The target was an Ecp2 effector protein-like domain from a fungus of the leotiomyceta group, possibly one part of a larger protein.

Target sequence: MQFSSFVLALFGFLSTLVTASQCTGHKENAGYCTVLTYEDRTTLNTSPPSTSQCERSCKDVLTDAGDWIVSFNGKPAGYVQHMVNSDCSFSVGRGTGEPSDYQFYMDNQDIVDIIDEVNVRFGGKHGGRVSAQGTMKCQGRLATWYVD

The binder was a helical miniprotein of 90 residues, with this starting sequence: QMTAFDLRQEIKKKLRSASKEQRQAFFKVFKELMKEEGLEEILKEVSKFNAEGASADKMMVFISEQLRKLDHEKRKRFLRYLLRELEKIL

The two are predicted to dock like this:
Amino acid sequence: MQFSSFVLALFGFLSTLVTASQCTGHKENAGYCTVLTYEDRTTLNTSPPSTSQCERSCKDVLTDAGDWIVSFNGKPAGYVQHMVNSDCSFSVGRGTGEPSDYQFYMDNQDIVDIIDEVNVRFGGKHGGRVSAQGTMKCQGRLATWYVD
Amino acid sequence: QMTAFDLRQEIKKKLRSASKEQRQAFFKVFKELMKEEGLEEILKEVSKFNAEGASADKMMVFISEQLRKLDHEKRKRFLRYLLRELEKIL
Repeated sequence: MQFSSFVLALFGFLSTLVTASQCTGHKENAGYCTVLTYEDRTTLNTSPPSTSQCERSCKDVLTDAGDWIVSFNGKPAGYVQHMVNSDCSFSVGRGTGEPSDYQFYMDNQDIVDIIDEVNVRFGGKHGGRVSAQGTMKCQGRLATWYVD
Repeated sequence: QMTAFDLRQEIKKKLRSASKEQRQAFFKVFKELMKEEGLEEILKEVSKFNAEGASADKMMVFISEQLRKLDHEKRKRFLRYLLRELEKIL
């Protein structure tokens, strides 16, 4: 009977259908940051990016940029550092309770992990559009991240 | 096939497992690479960096900052070379 041949064909077909998110990177890399909160801000953004645009931003981060220094030294109140400045942007601001001057490291993996989770959590709620913010701790320092 | 990120991740993983002496030897390779390429602006920053007490992560962040000043293809070529030299040290 051809049942085992059909099953082998199905497993082969399913294997070829598996596509990795452009935000996967190296998930075993813990980076420098631990995310604390995720807030869906999609309805507050008049022009939220698509999940596909955010996938493309992940690809760009993973193909080029090295480790990052995020620095608020000498920066005005409300300053954000734009780490990804595209149709789906990633930026970082100060955390509540931190001094005005401080810095920390981020890995490319920290950035794409956040974008990946934003897409997973919120991408299905707004017709494939997302915008979010949240808090994280990086090298013991609090910060606010934005995906717009 | 390997991106600059993939190469950097391999180097960082290997540096984290390396001894202090192996990391210092690797940073000497990086310094010589910058010198051979005649990158005057980067050489000034390299000369100010104190590698003797640097952790693998601090060293990798410093190297990444300097290489980011280069065009993508040169950065990728340098990372391949640095990975191969690190493998010889380990």

The site on the target included a stretch from Leu62 to Ile69, loop residues His26, Glu28, Asn29 and Tyr32, and a patch formed by Tyr105, Asp107 and Asn108. It offered acidic side chains, backbone groups and some hydrophobic surface.

All structures and binding outcomes here were predicted computationally, and none was measured. Each design made substitutions in the baseline, the best binder up to that point, and was compared with it.

## Design 1

The substitution p.Lys58Met replaced a helix 4 lysine that only grazed the target's Tyr105. The modelled interaction got weaker. No reliable binding pose emerged, so the contacts could not explain why.

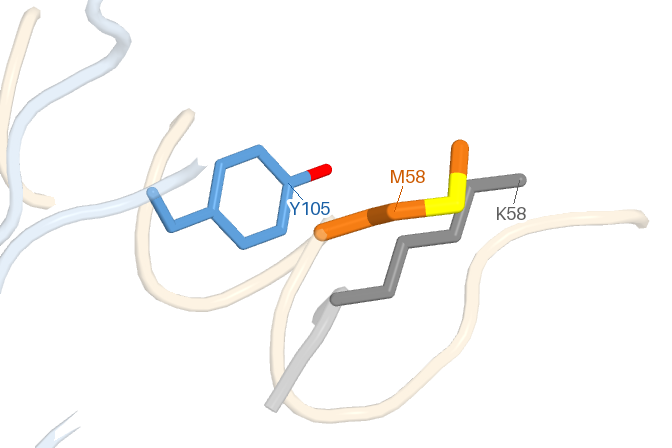
The substitution p.Lys58Met beside the target's Tyr105, with the old side chain gray, the new one orange and target residues blue. Only one of the repeated predictions is pictured each time, with dashes for its possible hydrogen bonds; the text goes by what most predictions agree on, which may be fewer bonds.

## Design 2

Helix 4 received p.Val61Lys and p.Ser64Ala. The valine had rested against the target's Asp67, Ile69 and Tyr105, and the serine against Gly66 and Asp67. The pair was predicted to destabilize the complex greatly, leaving its geometry uncertain. Lysine may have suited that partly hydrophobic patch poorly, though the alanine could also have been responsible.

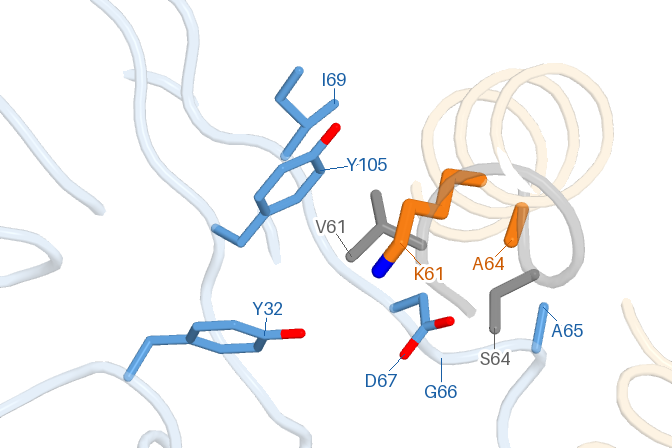
The substitutions p.Val61Lys and p.Ser64Ala near the target's Gly66, Asp67, Ile69 and Tyr105.

## Design 3

With p.Ser64Gln, only the serine lying against the target's Gly66 and Asp67 changed. The modelled interaction became much weaker, and the binder could not be placed with confidence. Helix 4 probably ran too close to the target here to accommodate a longer side chain.

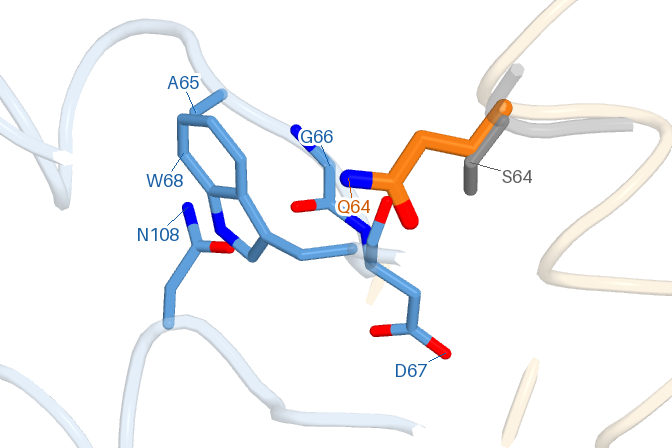
The substitution p.Ser64Gln near the target's Ala65, Gly66 and Asp67.

## Design 4

Next, p.Val61Ala and p.Glu65Arg altered neighbors on helix 4 that both touched the target's Ile69, with the valine also reaching Asp67 and Tyr105. The complex was predicted to be far less stable and had no dependable pose. Lost hydrophobic surface, the charge reversal or both may have been the cause.

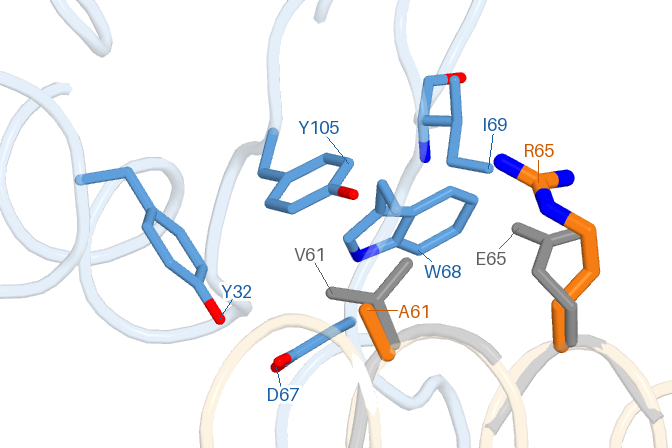
The substitutions p.Val61Ala and p.Glu65Arg near the target's Asp67, Ile69 and Tyr105.

## Design 5

In helix 1, p.Arg8Gln and p.Gln9Ala removed an arginine salt-bridged to the target's Asp67 and Asp107 and a glutamine hydrogen-bonded to its Asn29. A much weaker modelled interaction followed, without a trustworthy pose. Neutral glutamine could not form salt bridges, nor alanine a side-chain hydrogen bond, and either loss may have mattered.

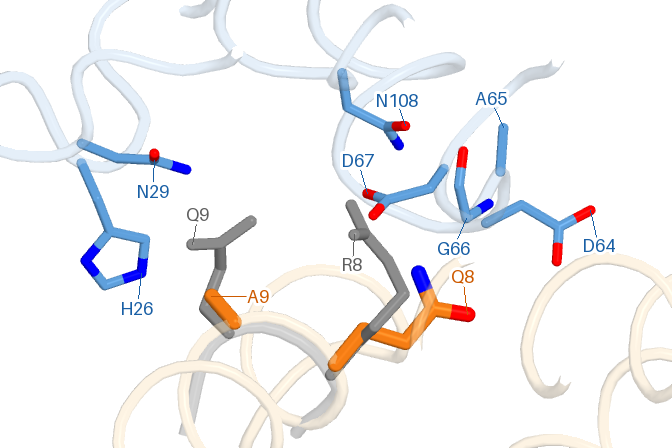
The substitutions p.Arg8Gln and p.Gln9Ala near the target's Asn29, Gly66 and Asp67.

## Design 6

This design combined p.Lys44Glu, at a helix 3 position without lasting target contact, and p.Val61His, at the valine facing the target's Asp67, Ile69 and Tyr105. Together they were predicted to destabilize the complex severely, and the pose was unresolved. The larger, more polar histidine was the likelier cause, given its place in the interface.

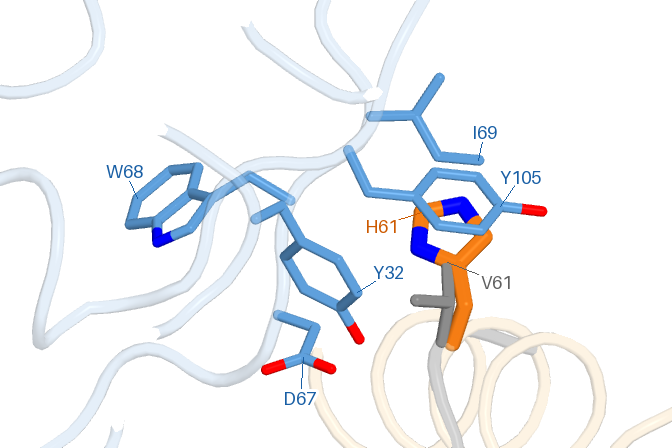
The substitution p.Val61His near the target's Asp67, Ile69 and Tyr105.

## Design 7

The substitution p.Gln9His exchanged the helix 1 glutamine that hydrogen-bonded to the target's Asn29. The modelled interaction got stronger, and this design became the baseline.

The histidine lay against the target's His26 and Asn29 and hydrogen-bonded to Glu28, while the binder's Ala4 picked up contact with the target's Ala65. A flat ring bearing polar nitrogens probably suited this loop because it could pack and hydrogen-bond at once.

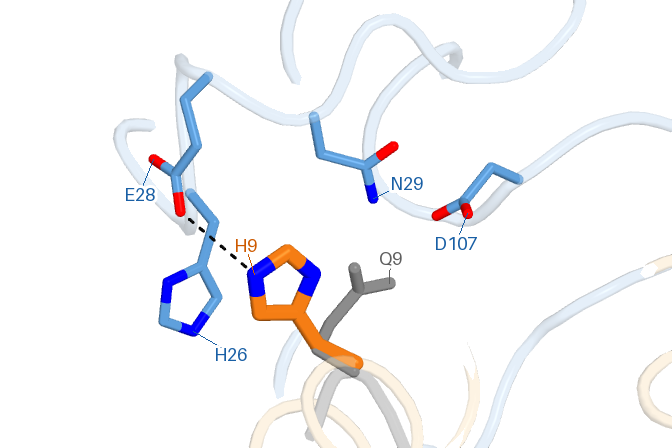
The substitution p.Gln9His among the target's His26, Glu28 and Asn29.

## Design 8

Here p.Phe5Asp was paired with p.Lys58Met. The helix 1 phenylalanine had leaned on the target's His26, Leu62 and Asn108, while the lysine had only brushed Tyr105. The pair was predicted to stabilize the complex greatly, and both substitutions joined His9 in the baseline.

The aspartate touched the target's Leu62, formed a backbone-to-backbone hydrogen bond with it and hydrogen-bonded to Asn108, despite the like charge of nearby Asp107. The methionine settled against the target's Tyr105. New hydrogen bonds also linked the binder's Asp57 to the target's Tyr32 and the binder's Glu65 to the backbone of Ile69, although the binder's Thr3 and Ala4 lost contacts.

Removing the bulky ring may have let the binder seat better. Methionine alone had weakened the modelled interaction in design 1, which pointed toward the aspartate, but the background differed and the aspartate was never tried alone.

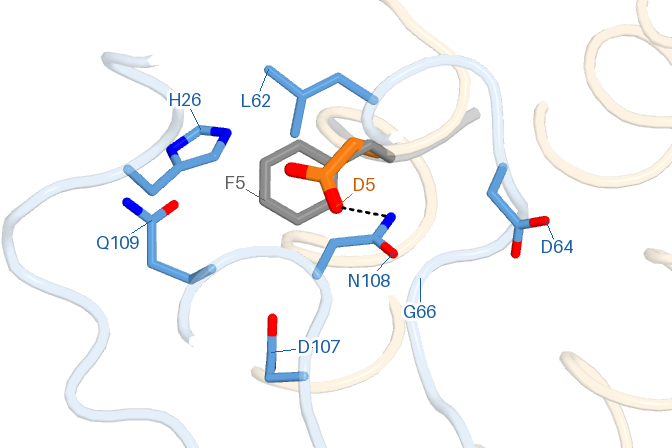
The substitution p.Phe5Asp near the target's His26, Leu62, Asp107 and Asn108.

## Design 9

On its own, p.Glu65Arg reversed the charge of the glutamate that touched the target's Ile69 and hydrogen-bonded to its backbone. This weakened the modelled interaction. Arginine kept the packing but lost the hydrogen bond, plausibly because its side chain could not accept one from a backbone NH. The binder's Asp57 also lost its bond to the target's Tyr32.

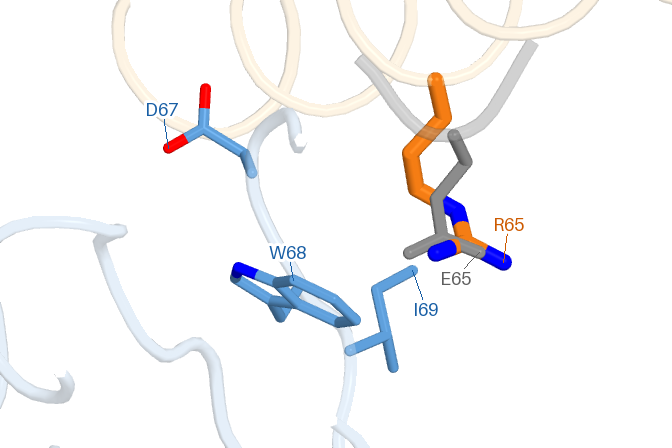
The substitution p.Glu65Arg near the target's Trp68 and Ile69.

## Design 10

The substitution p.Arg68Gly removed a helix 4 side chain that lay along the target's Trp68, formed a salt bridge with Asp64 and hydrogen-bonded to the backbone of Asp67. The predicted destabilization was large. Glycine made no persistent contact, and the binder's Ser64 lost its own bond to that backbone. Besides giving up these interactions, glycine may have loosened the helix.

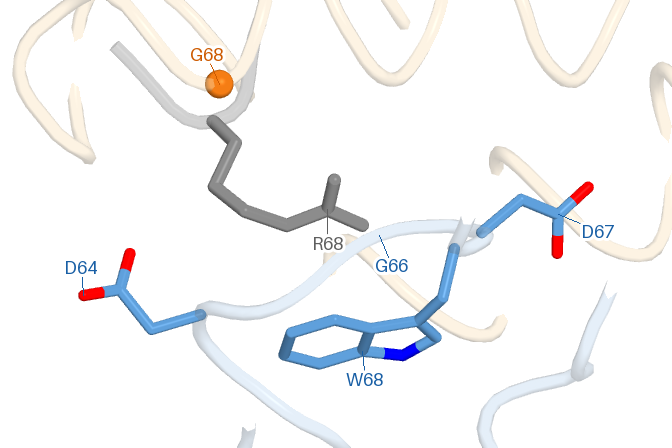
The substitution p.Arg68Gly near the target's Asp64, Asp67 and Trp68.

## Design 11

The substitutions p.Asp5Ala and p.Leu67Glu replaced the aspartate bonded to the target's Leu62 and Asn108, and a helix 4 leucine that skimmed its Ala65. The modelled interaction got far weaker.

Alanine preserved the Leu62 contacts but not the Asn108 bond, and the binder's Arg8 lost its salt bridge to the target's Asp107. The glutamate remained marginal to the interface, yet may have disturbed the binder's own packing, so the effects could not be separated.

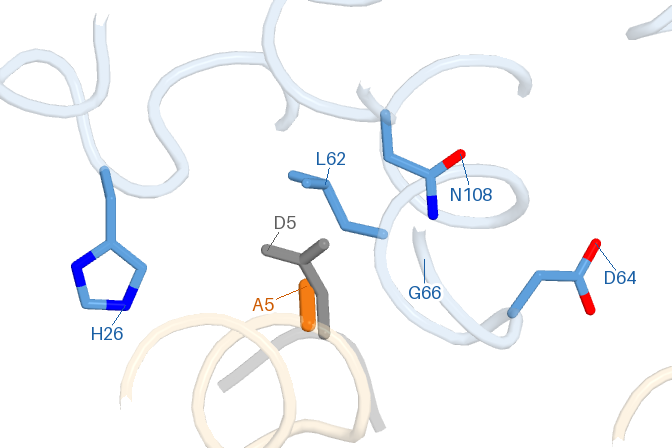
The substitution p.Asp5Ala near the target's Leu62 and Asn108.

## Design 12

Next came p.Met58Phe, at the methionine against the target's Tyr105, and p.Arg75Met, at a helix 5 arginine hydrogen-bonded to the backbone of the target's Thr63. They were predicted to destabilize the complex heavily, and no convincing pose remained. Methionine could not donate that bond, and the rigid phenylalanine may have fitted poorly.

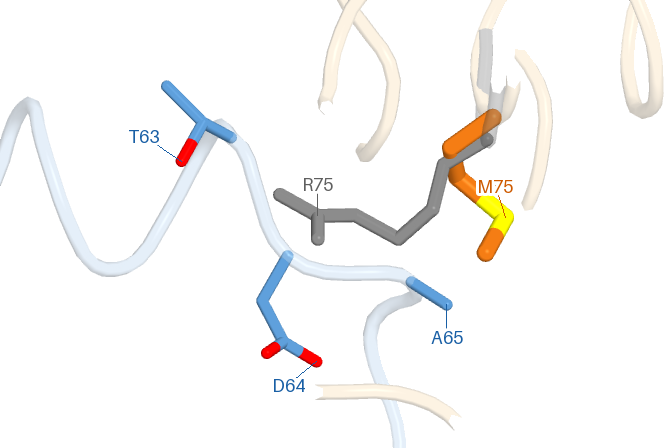
The substitution p.Arg75Met near the target's Thr63 and Asp64.

## Design 13

With p.Arg8Glu and p.His72Lys, the binder exchanged the arginine paired with the target's Asp67 and Asp107, and a helix 5 histidine that touched Thr63 and bonded to its backbone. The modelled interaction weakened sharply, with no clear placement of the binder. Repulsion between the glutamate and those aspartates was a likely reason, although the lysine's share was unknown.

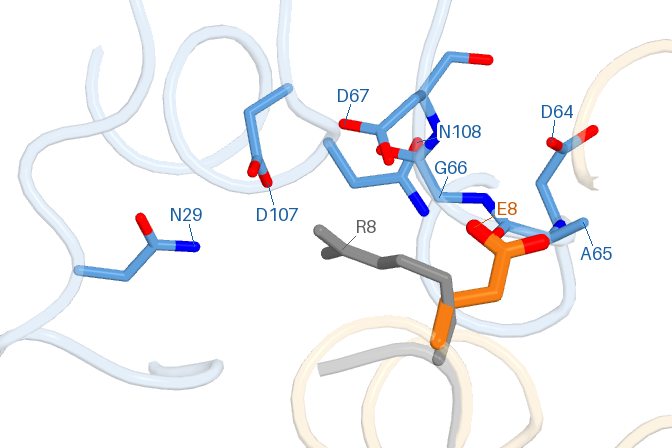
The substitution p.Arg8Glu near the target's Asp67 and Asp107.

## Design 14

The substitutions p.Ala4Met and p.Met60Ser changed a helix 1 alanine against the target's Thr63 and a helix 4 methionine that scarcely reached its Asp67. A far less stable complex was predicted.

The new methionine touched the target's Thr63 and Asp64, and the serine hydrogen-bonded to Asp67. However, the binder's Asp57 and His72 lost their bonds to the target's Tyr32 and Thr63, respectively. The added contacts may have come at the cost of the overall fit.

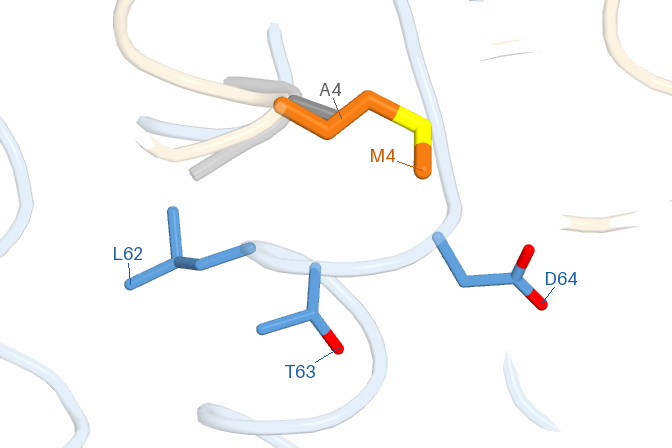
The substitution p.Ala4Met near the target's Thr63 and Asp64.

## Design 15

A single substitution, p.Arg8Tyr, replaced the arginine that ran along the target's Ala65 to Asp67 and formed salt bridges with Asp67 and Asp107. The modelled interaction got weaker. Tyrosine still touched Gly66 and Asp67 and hydrogen-bonded to the latter, but the salt bridges vanished, as did the bond from the binder's His9 to the target's Glu28. A neutral donor apparently replaced a positive charge only in part.

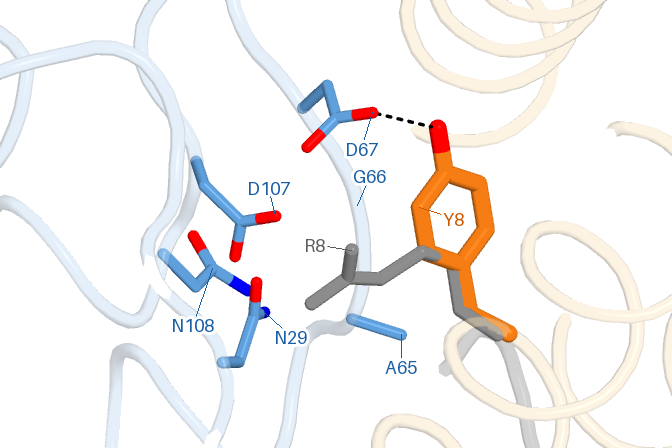
The substitution p.Arg8Tyr near the target's Gly66, Asp67 and Asp107.

## Design 16

In helix 4, p.Met58Val and p.Val61Trp altered residues that both touched the target's Tyr105, with the original valine also meeting Asp67 and Ile69. The combination was predicted to destabilize the complex substantially.

Both replacements kept those contacts, and tryptophan reached the target's Trp68 too. Yet the binder's Glu65 came away from the target's Ile69, and the binder's Asp57 lost its bond to Tyr32. The large ring may have propped the helix away, though the change at 58 could have contributed.

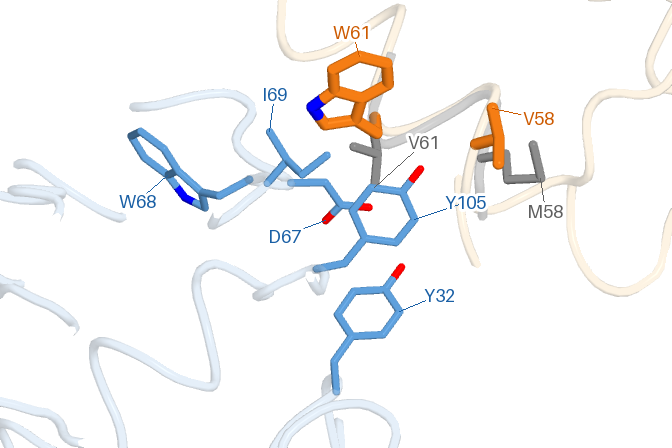
The substitutions p.Val61Trp and p.Met58Val near the target's Trp68, Ile69 and Tyr105.

## Design 17

The conservative pair p.Asp6Asn and p.Arg68Lys replaced a helix 1 aspartate hydrogen-bonded to the target's His26 and the arginine engaging its Asp64, Asp67 and Trp68. The modelled interaction became much weaker.

Asparagine kept the His26 bond. Lysine retained the Asp67 and Trp68 contacts but missed Asp64, and the binder's Asp5 lost its backbone bond to the target's Leu62. Arginine's broader tip may have been needed to span these partners, although neither substitution was isolated.

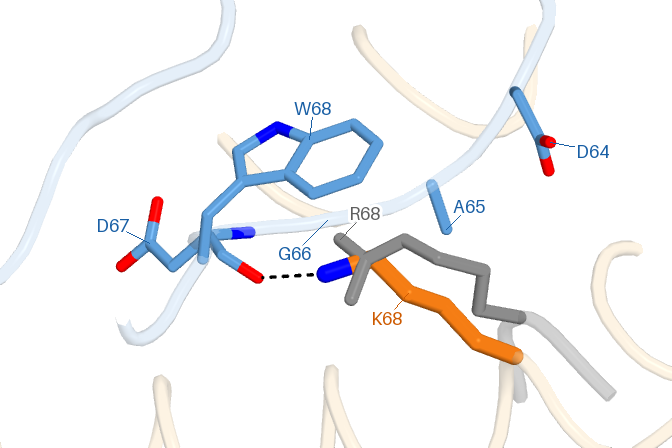
The substitution p.Arg68Lys near the target's Asp64, Asp67 and Trp68.

## Design 18

The substitution p.His9Ala removed the ring that lay against the target's His26 and Asn29 and bonded to Glu28. This was predicted to destabilize the complex greatly. Alanine only just reached Asn29, and no changes appeared elsewhere, suggesting that the histidine's own contacts mattered.

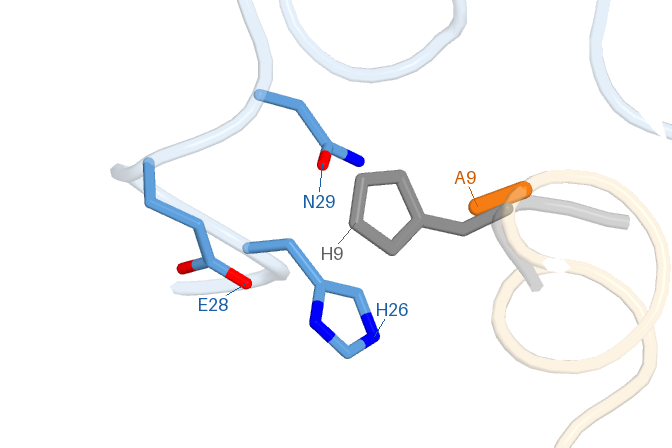
The substitution p.His9Ala near the target's His26, Glu28 and Asn29.

## Design 19

Here p.His9Phe accompanied p.Leu67Pro, changing the histidine at the target's His26, Glu28 and Asn29 and the leucine that grazed its Ala65. The modelled interaction was far weaker.

Phenylalanine touched the same loop residues but could not hydrogen-bond to Glu28. Proline made no lasting contact and may have distorted helix 4, whose Asp57 and Glu65 lost their bonds to the target. Either substitution could have been responsible.

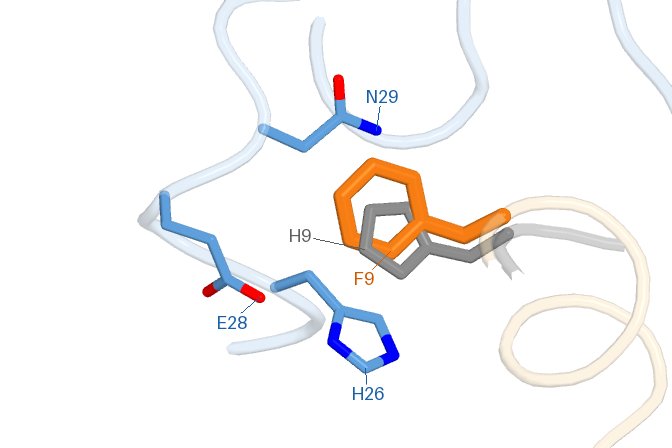
The substitution p.His9Phe near the target's His26, Glu28 and Asn29.

## What the predictions favored

Design 8 was the best overall, carrying p.Phe5Asp, p.Gln9His and p.Lys58Met. Its interface was modelled with confidence, and its predicted interaction was far stronger than that of the starting binder.

Its sequence: QMTADDLRHEIKKKLRSASKEQRQAFFKVFKELMKEEGLEEILKEVSKFNAEGASADMMMVFISEQLRKLDHEKRKRFLRYLLRELEKIL

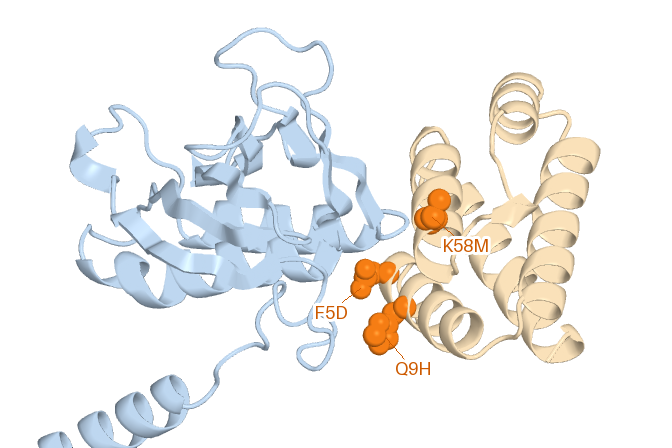
The whole final complex, with the target pale blue, the binder pale orange and side chains that differ from the start shown as orange spheres.

On binder helix 1, the predictions favored a positive charge at 8, where arginine joined Lys12 in pairing with the target's Asp67 and Asp107. Position 9 did best with histidine, which both packed against the target's loop and bonded to Glu28. Position 5 accommodated a small, polar aspartate that bonded to the target's Asn108, though its benefit appeared only alongside methionine at 58, against the target's Tyr105.

On binder helix 4, the predictions favored compact side chains at the closest approach, with hydrophobic valine at 61 and serine at 64. Glutamate at 65 supplied a hydrogen bond to the backbone of the target's Ile69, and arginine at 68 spanned its Asp64, Asp67 and Trp68. On helix 5, His72 and Arg75 bonded to the backbone of the target's Thr63, though each was changed only in combination.

The clearest things to avoid were losing the charge at binder position 8, shrinking 9 or 68, enlarging 64 and reversing the charge at 65. Paired substitutions also cautioned against bulk or charge at 61 and proline within helix 4. Extra local contacts did not improve the prediction when hydrogen bonds elsewhere in the interface were lost.